The target is an AraC-type arabinose-binding/dimerisation domain-containing protein from Bacteroidota.

Target sequence: MIKAYKLYTGHDGHSHIQTGTVSQGIVNQATSIRFQESPPHSFYDWHNAPTEQYVITLSGTLEFETRTGKTFIVKPGDLLIALDTTGTAHKWKLIDDQPWKRIYVAFDPSQMNFIPDEQPQV

Starting minibinder sequence: GEKEEYMRKLRKLLIQFLMRLPNEHQKAAQKVPPKYQDASHQLYKEFSQKMIKYAKENAGKKSLEEIEKELRKILNEFIGEMKRRFLK

Co-folded model of the target and the binder:
């Protein structure tokens, strides 16, 4: 299974995460694809996702933090679904000695491939 | 048709600039003192909205070349503001 983190802006204006997986063997439509590398020990303080995008990590281990103080770890092979284009956003840093090599895939959020591990809080 | 092709190219152009903005922000923000990181984030959000607003208001009213020129100006203004406010 491919582990996924959905990073989204909640009703409180803060970024939150929901863990889940993605469906296998389903065609997913994309609008653009972008390749990027950041050197070892890179970080990026508070910022929003520029578009709704899948982030596929090929190399590097990232710690992400939201304004609520929550942190989570993204490893090679994990999928980040970054949806927090508004609100108080997130920051990230590399926590191993590898470059962060990743692919960004922009998509239509109404077509999102995400299966939550459990229902969001009522 | 020509309208659909123009709009497709416009969306592609806007996305290209919306992706360049965080790249420039990250480079500058690494040097921004912690006490200014919230203000740095706010400036990024303002310029992201400025690009979107400009493209929406001028869609169908200006050539893609004119829109690209203004989006580049907005990006350069952002870079300048980051330096003026936070890096000296």
């Amino acid at each position: 299974m491919i582990k996924a983190y959905k990073l989204y802006t909640g009703h409180d204006g803060h970024s939150h995460i929901q863990t889940g997986t993605v469906s296998q063997g389903i065609v997913n439509q994309a609008t653009s694809i972008r390749f990027q590398e950041s050197p070892p020990h890179s970080f990026y303080d508070w910022h929003n996702a520029p578009t709704e995008q899948y982030v596929i990590t090929l190399s590097g281990t990232l710690e992400f933090e939201t304004r609520t103080g929550k942190t989570f770890i993204v490893k090679p092979g994990d999928l980040l679904i970054a949806l927090d284009t508004t609100g108080t956003a997130h920051k990230w840093k590399l926590i191993d000695d590898q470059p962060w090599k990743r692919i960004y895939v922009a998509f239509d959020p109404s077509q999102m491939n995400f299966i939550p591990d459990e229902q969001p809080q009522v | 048709g020509e309208k659909e092709e123009y709009m497709r190219k416009l969306r592609k152009l806007l996305i290209q600039f919306l992706m360049r903005l965080p790249n420039e922000h990250q480079k500058a923000a690494q040097k921004v003192p912690p006490k200014y990181q919230d203000a740095s984030h706010q400036l990024y959000k303002e310029f992201s909205q400025k690009m979107i607003k400009y493209a929406k208001e001028n869609a169908g009213k200006k050539s893609l070349e004119e829109i690209e020129k203004e989006l580049r100006k907005i990006l350069n203004e952002f870079i300048g503001e980051m330096k003026r406010r936070f890096l000296k």

All structures and binding changes here are computed predictions, and none is confirmed by measurement.

The first trial makes the swaps Q26A+D38E in the starting binder, and predicted binding is greatly reduced. Binder Q26, in helix 1, originally hydrogen-bonds to the backbone of target F43 and lies against target Y44 and W92, while binder D38, in helix 2, forms a salt bridge with target R67. The variant cannot be placed reliably. Alanine lacks the hydrogen-bonding side chain, and glutamate keeps the charge but changes its reach, so either could be responsible. The start remains the running best.

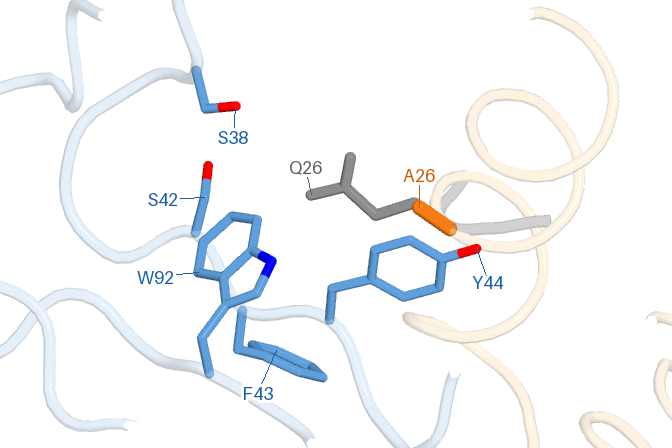
Q26A overlaid on the earlier pose, with the old side chain gray, the new one orange and target residues, including F43, Y44 and W92, blue. Dashes in these pictures mark polar contacts in a single prediction; a bond that most other predictions lack is treated as absent in the text.

M19Q+H25W gives a much worse predicted binder and is dropped. In binder helix 1, M19 rests against target R34, P50 and T51, and H25 both touches and hydrogen-bonds to target Y44. No dependable bound structure emerges for the variant. Glutamine may be too polar for the methionine's site, and tryptophan too bulky for the histidine's.

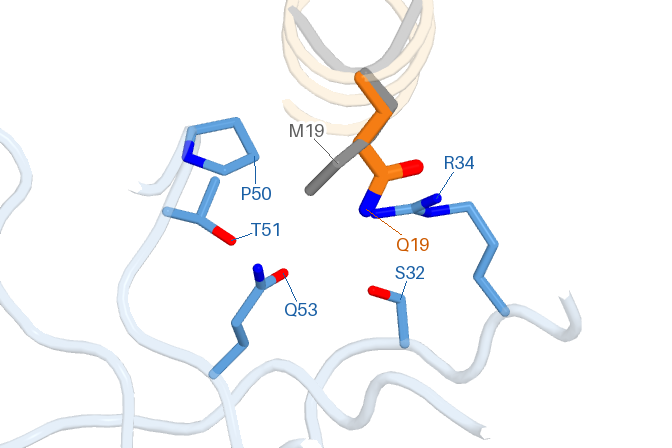
M19Q overlaid on the earlier pose, near target R34, P50 and T51.

N23D+Q37S on the binder sends predicted binding sharply up and becomes the running best. Binder D23 keeps the asparagine's hydrogen bond to target Q36 and adds a salt bridge to target R34. In helix 2, binder S37 hydrogen-bonds to target D45, which the glutamine only leaned on, and binder H41 gains a hydrogen bond to target R67. Giving R34 an acidic partner and D45 a small donor plausibly helps, though the trial does not separate the two.

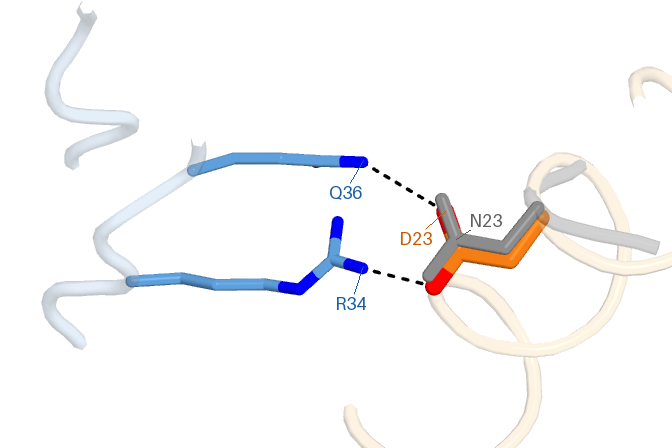
N23D beside target R34 and Q36.

Against the running best, Y44W+K45E is predicted to leave a far poorer binder, so neither helix 2 swap is kept. The binder's Y44 touches target H47 and N48 and hydrogen-bonds to the N48 backbone; tryptophan only rests against N48. Binder K45 donates a hydrogen bond to the backbone of target G87, whereas glutamate hardly reaches it. The bond from binder H41 to target R67 also goes. These target loops appear to need well-placed polar partners.

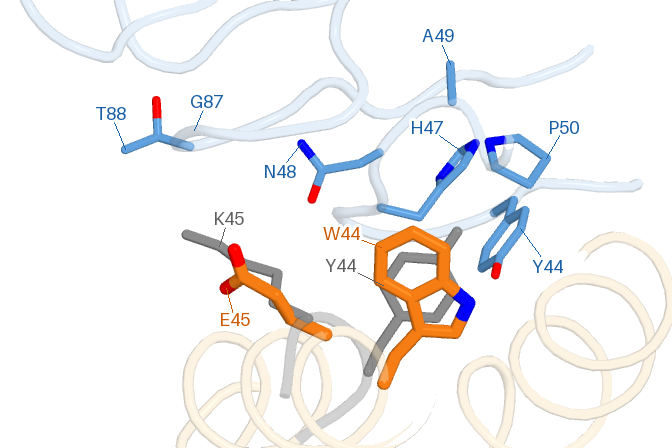
Y44W+K45E with target H47, N48, G87 and their neighbours.

The R20D+Q26W variant outperforms the running best in predicted binding and takes its place. Binder R20 has no lasting target contact, but D20 forms a salt bridge with target R34. Binder W26 does much as the glutamine did, hydrogen-bonding to the backbone of target F43 and lying against target Y44. Turning a positive charge negative next to R34 is the likelier source of the gain, although the swaps are not tested apart.

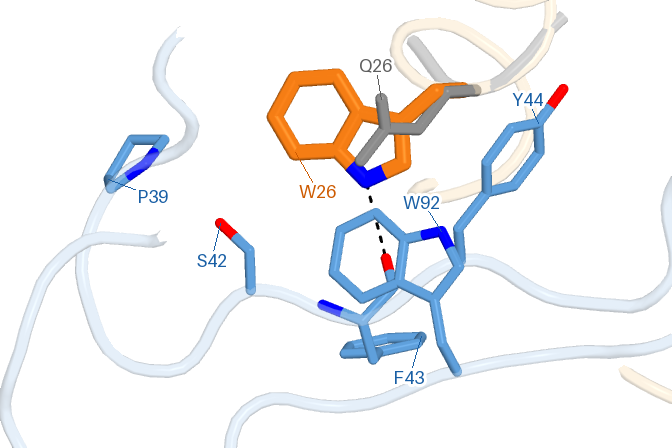
Q26W near target F43, Y44 and W92.

With M19F+K45N, computed binding comes out far weaker than for the running best, which stays. Binder M19 now nestles among target R34, P50, Q53 and Y104, where a rigid ring may fit less well than a flexible chain. Asparagine may be too short to keep binder K45's bond to the backbone of target G87. Both ideas are conjecture, since the variant's placement is uncertain.

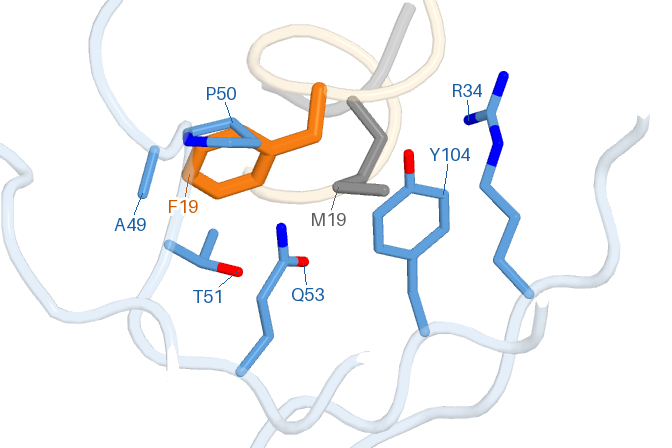
M19F overlaid on the earlier pose, among target R34, P50, Q53 and Y104.

After H25Y+S37L, predicted binding is greatly reduced, and the pair is discarded. The swaps replace binder H25, which hydrogen-bonds to target Y44, and binder S37, which hydrogen-bonds to target D45. There is no trustworthy complex from which to read new contacts. Leucine's side chain cannot bond to a carboxylate, however, and tyrosine may be too long to stand in for histidine.

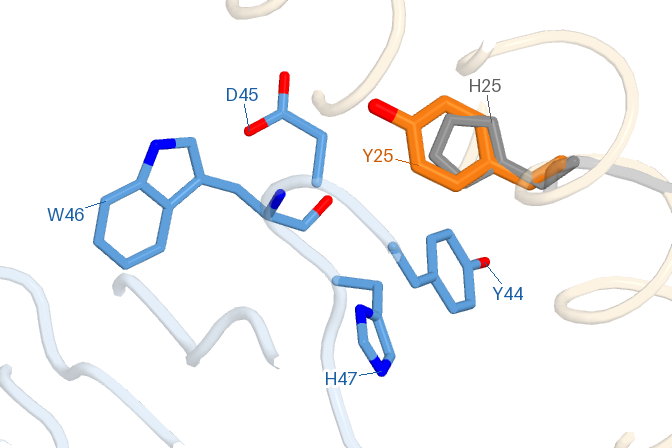
H25Y overlaid on the earlier pose, beside target Y44, D45, W46 and H47.

I15N+L18D makes a much worse binder in the prediction and is not carried forward. In helix 1, binder I15 sits against target T31 and T51, and binder L18 against T51. The variant finds no convincing position on the target. An amide and a charge probably make poor substitutes for nonpolar side chains covering these threonines.

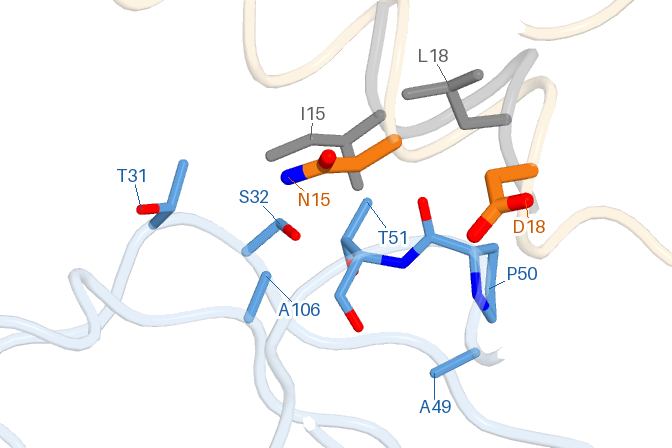
I15N+L18D overlaid on the earlier pose, near target T31, P50 and T51.

I15N+Q30R on the binder takes predicted binding far down, leaving the running best in place. The binder adopts a different pose. Its residue 15 leaves target T31 and T51 to hydrogen-bond to the backbone of target F43, while its residue 30 gives up that same backbone and lands on T51. Helix 1 thus lies quite differently, which suggests that one or both original residues help set its position.

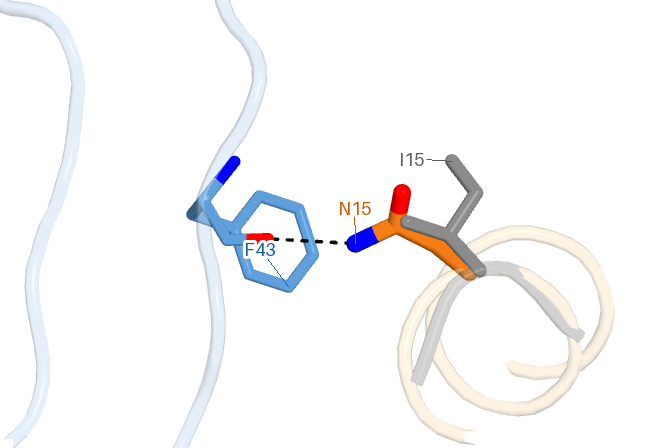
I15N beside target F43, with the old binder overlaid on the new pose.

Against the running best, L18R+D20S is predicted to give a poorer binder and is set aside. Binder R18 trades the leucine's contact with target T51 for a hydrogen bond to the backbone of target P50. Binder S20 loses the salt bridge to target R34 and finds no other partner. Nearby, binder I15 gains target S32, while binder M19 loses target Y104. The new contacts apparently do not repay the lost charge pairing and packing.

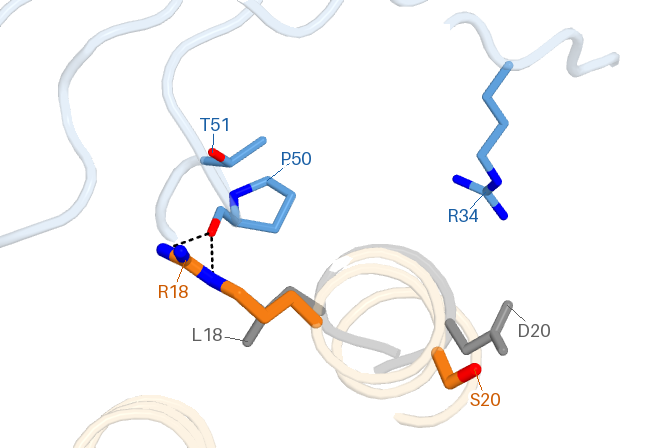
L18R+D20S with target R34, P50 and T51.

The P22Y+H41Y variant underperforms the running best in modelled binding and is dropped. Binder Y22 keeps the proline's contacts with target Y44 and P50, reaches target H47 and hydrogen-bonds to target W92 and Y104. Binder W26 also picks up target S38 and W92. Binder Y41, however, loses the histidine's hydrogen bonds to target N48 and R67, bonding to the backbone of target G87 instead. That loss may outweigh the added contacts, or the proline's backbone shape may matter.

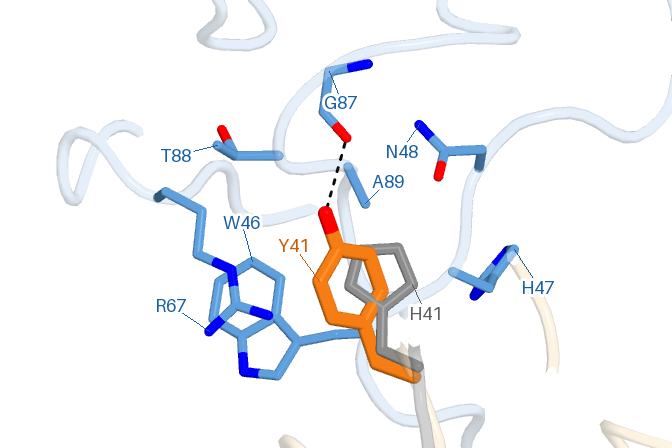
H41Y among target W46, N48, R67, G87 and T88.

With K12I+A29S, predicted binding comes out stronger, and both helix 1 swaps enter the running best. Binder K12 has no stable partner on the target, whereas I12 settles against target T31. Binder S29 only grazes target Y44, where the alanine had no regular contact. Extending the nonpolar cover over T31 is the more evident explanation, but the serine may contribute.

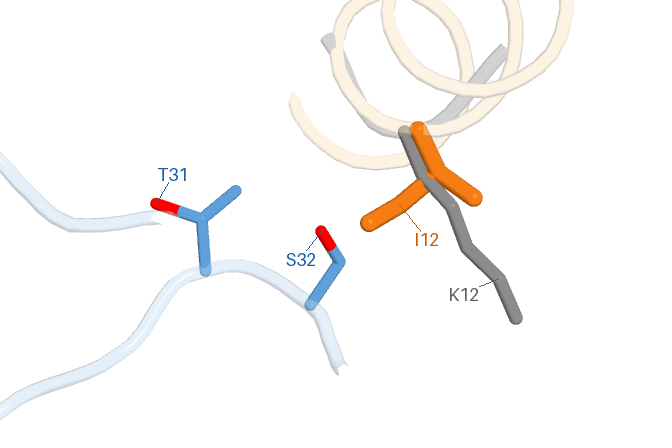
K12I beside target T31 and S32.

After D23W+W26Q, predicted binding is essentially unchanged, and the running best stays. Binder W23 leans on target Q36, giving up the hydrogen bond to it and the salt bridge to target R34. Binder Q26 retains the contacts with target F43 and Y44, while binder M19 and Q30 gain packing against target Q53 and F43, respectively. The acid at 23 may be dispensable while binder D20 pairs with R34, or gains and losses may cancel.

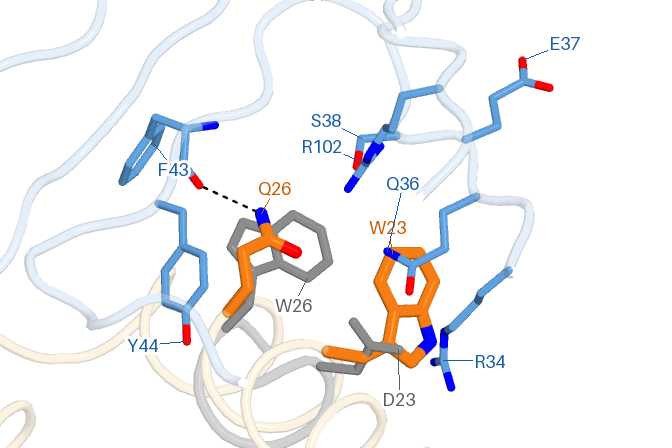
D23W+W26Q with target R34, Q36, F43 and Y44.

L18F+D38T yields a worse predicted binder and is not kept. Binder F18 loses the leucine's contact with target T51 and merely brushes target P50. Binder T38 cannot form the aspartate's salt bridge with target R67, and binder H41 loses its hydrogen bond to that arginine too. A looser hold on either T51 or R67 could account for the decline.

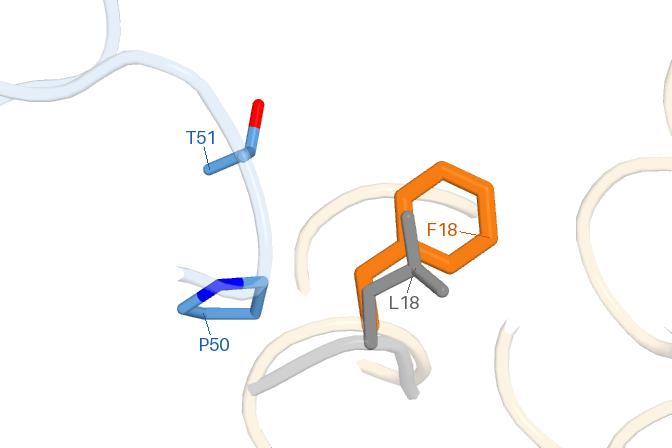
L18F beside target P50 and T51.

R11T+D23H on the binder leaves predicted binding about flat, so the running best is retained. Binder R11 lies against target T31, which the shorter threonine scarcely meets. Binder H23 keeps the hydrogen bond to target Q36 but not the salt bridge to target R34, and binder W26 gains contact with target P39. Again, the charge at 23 seems optional with D20 present.

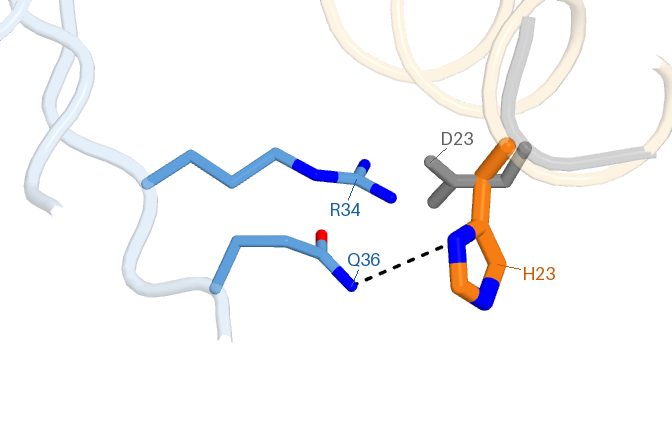
D23H beside target R34 and Q36.

Against the running best, D20R+S37K is predicted to leave a far poorer binder and is rejected. Arginine at binder position 20 removes the salt bridge to target R34 and puts a like charge nearby. Binder K37 replaces the serine's hydrogen bond to target D45 with a salt bridge, and binder K45 gains contact with target N48. Since those additions look favourable, the reversal at 20 is the likelier cause, though a long side chain at 37 may also cost something.

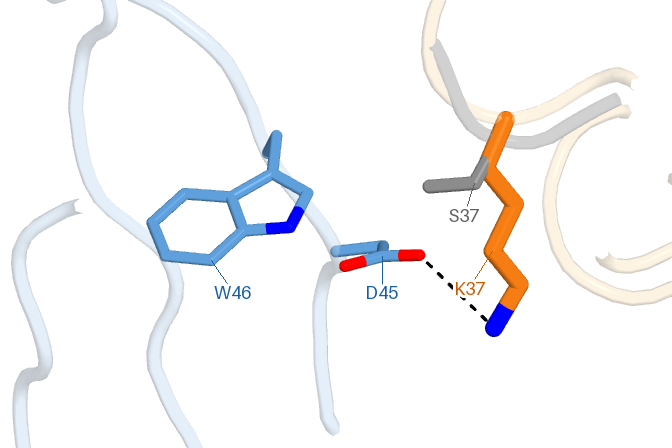
S37K beside target D45 and W46.

The W26A+H41Y variant underperforms the running best in the prediction and goes no further. Binder A26 still touches target Y44 but loses the bond to the backbone of target F43. Binder Y41 spreads over target W46, H47, T88 and A89, again exchanging the bonds to target N48 and R67 for one to the G87 backbone. Binder K45 loses its own bond to G87. Broader packing does not seem to make up for the original hydrogen bonds.

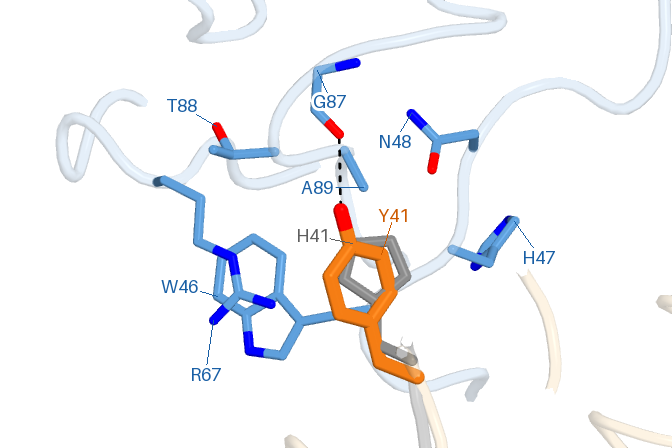
H41Y with target W46, H47, N48, R67 and G87.

With S37N+H41I, predicted binding comes out weaker, and the running best holds. Binder N37 preserves the hydrogen bond to target D45. Binder I41 touches only target W46, losing target T88 and the bonds to target N48 and R67. Elsewhere, binder Y44 loses target H47 and binder M19 gains target Q53. The missing histidine is the more probable cause.

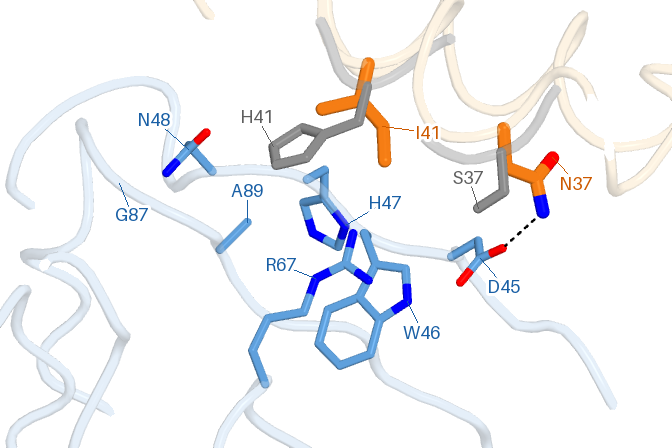
S37N+H41I with target D45, W46, N48 and R67.

The best design overall carries K12I+R20D+N23D+Q26W+A29S+Q37S and is predicted to bind far better than the start, with a confidently modelled interface.

Final sequence: GEKEEYMRKLRILLIQFLMDLPDEHWKASQKVPPKYSDASHQLYKEFSQKMIKYAKENAGKKSLEEIEKELRKILNEFIGEMKRRFLK

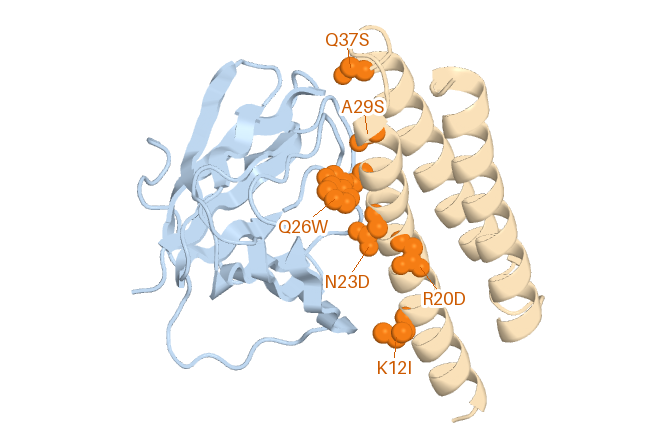
The whole final complex, with the target pale blue, the binder pale orange and side chains that differ from the start as orange spheres.

Along binder helix 1, the predictions favour aliphatic side chains at 12, 15 and 18 over target T31 and T51, and a flexible methionine at 19 against target R34, P50 and Y104. They favour an acid facing R34; with D20 supplying it, position 23 appears to tolerate histidine or tryptophan. Around target F43 and Y44, they prefer binder P22, H25 and Q30, with a hydrogen-bond donor, glutamine or tryptophan, at 26.

Along binder helix 2, they favour polar partners: a small donor at 37 for target D45, aspartate at 38 for target R67, histidine at 41 linking target N48 and R67, and Y44 and K45 for the backbones of target N48 and G87. They argue against polar residues at binder positions 15, 18 and 19, a positive charge at 20, bulkier rings at 18, 19, 22, 25, 41 and 44, and the loss of side-chain hydrogen bonds at 26, 37, 41 and 45. Because every trial pairs two swaps, each single-position preference remains an inference.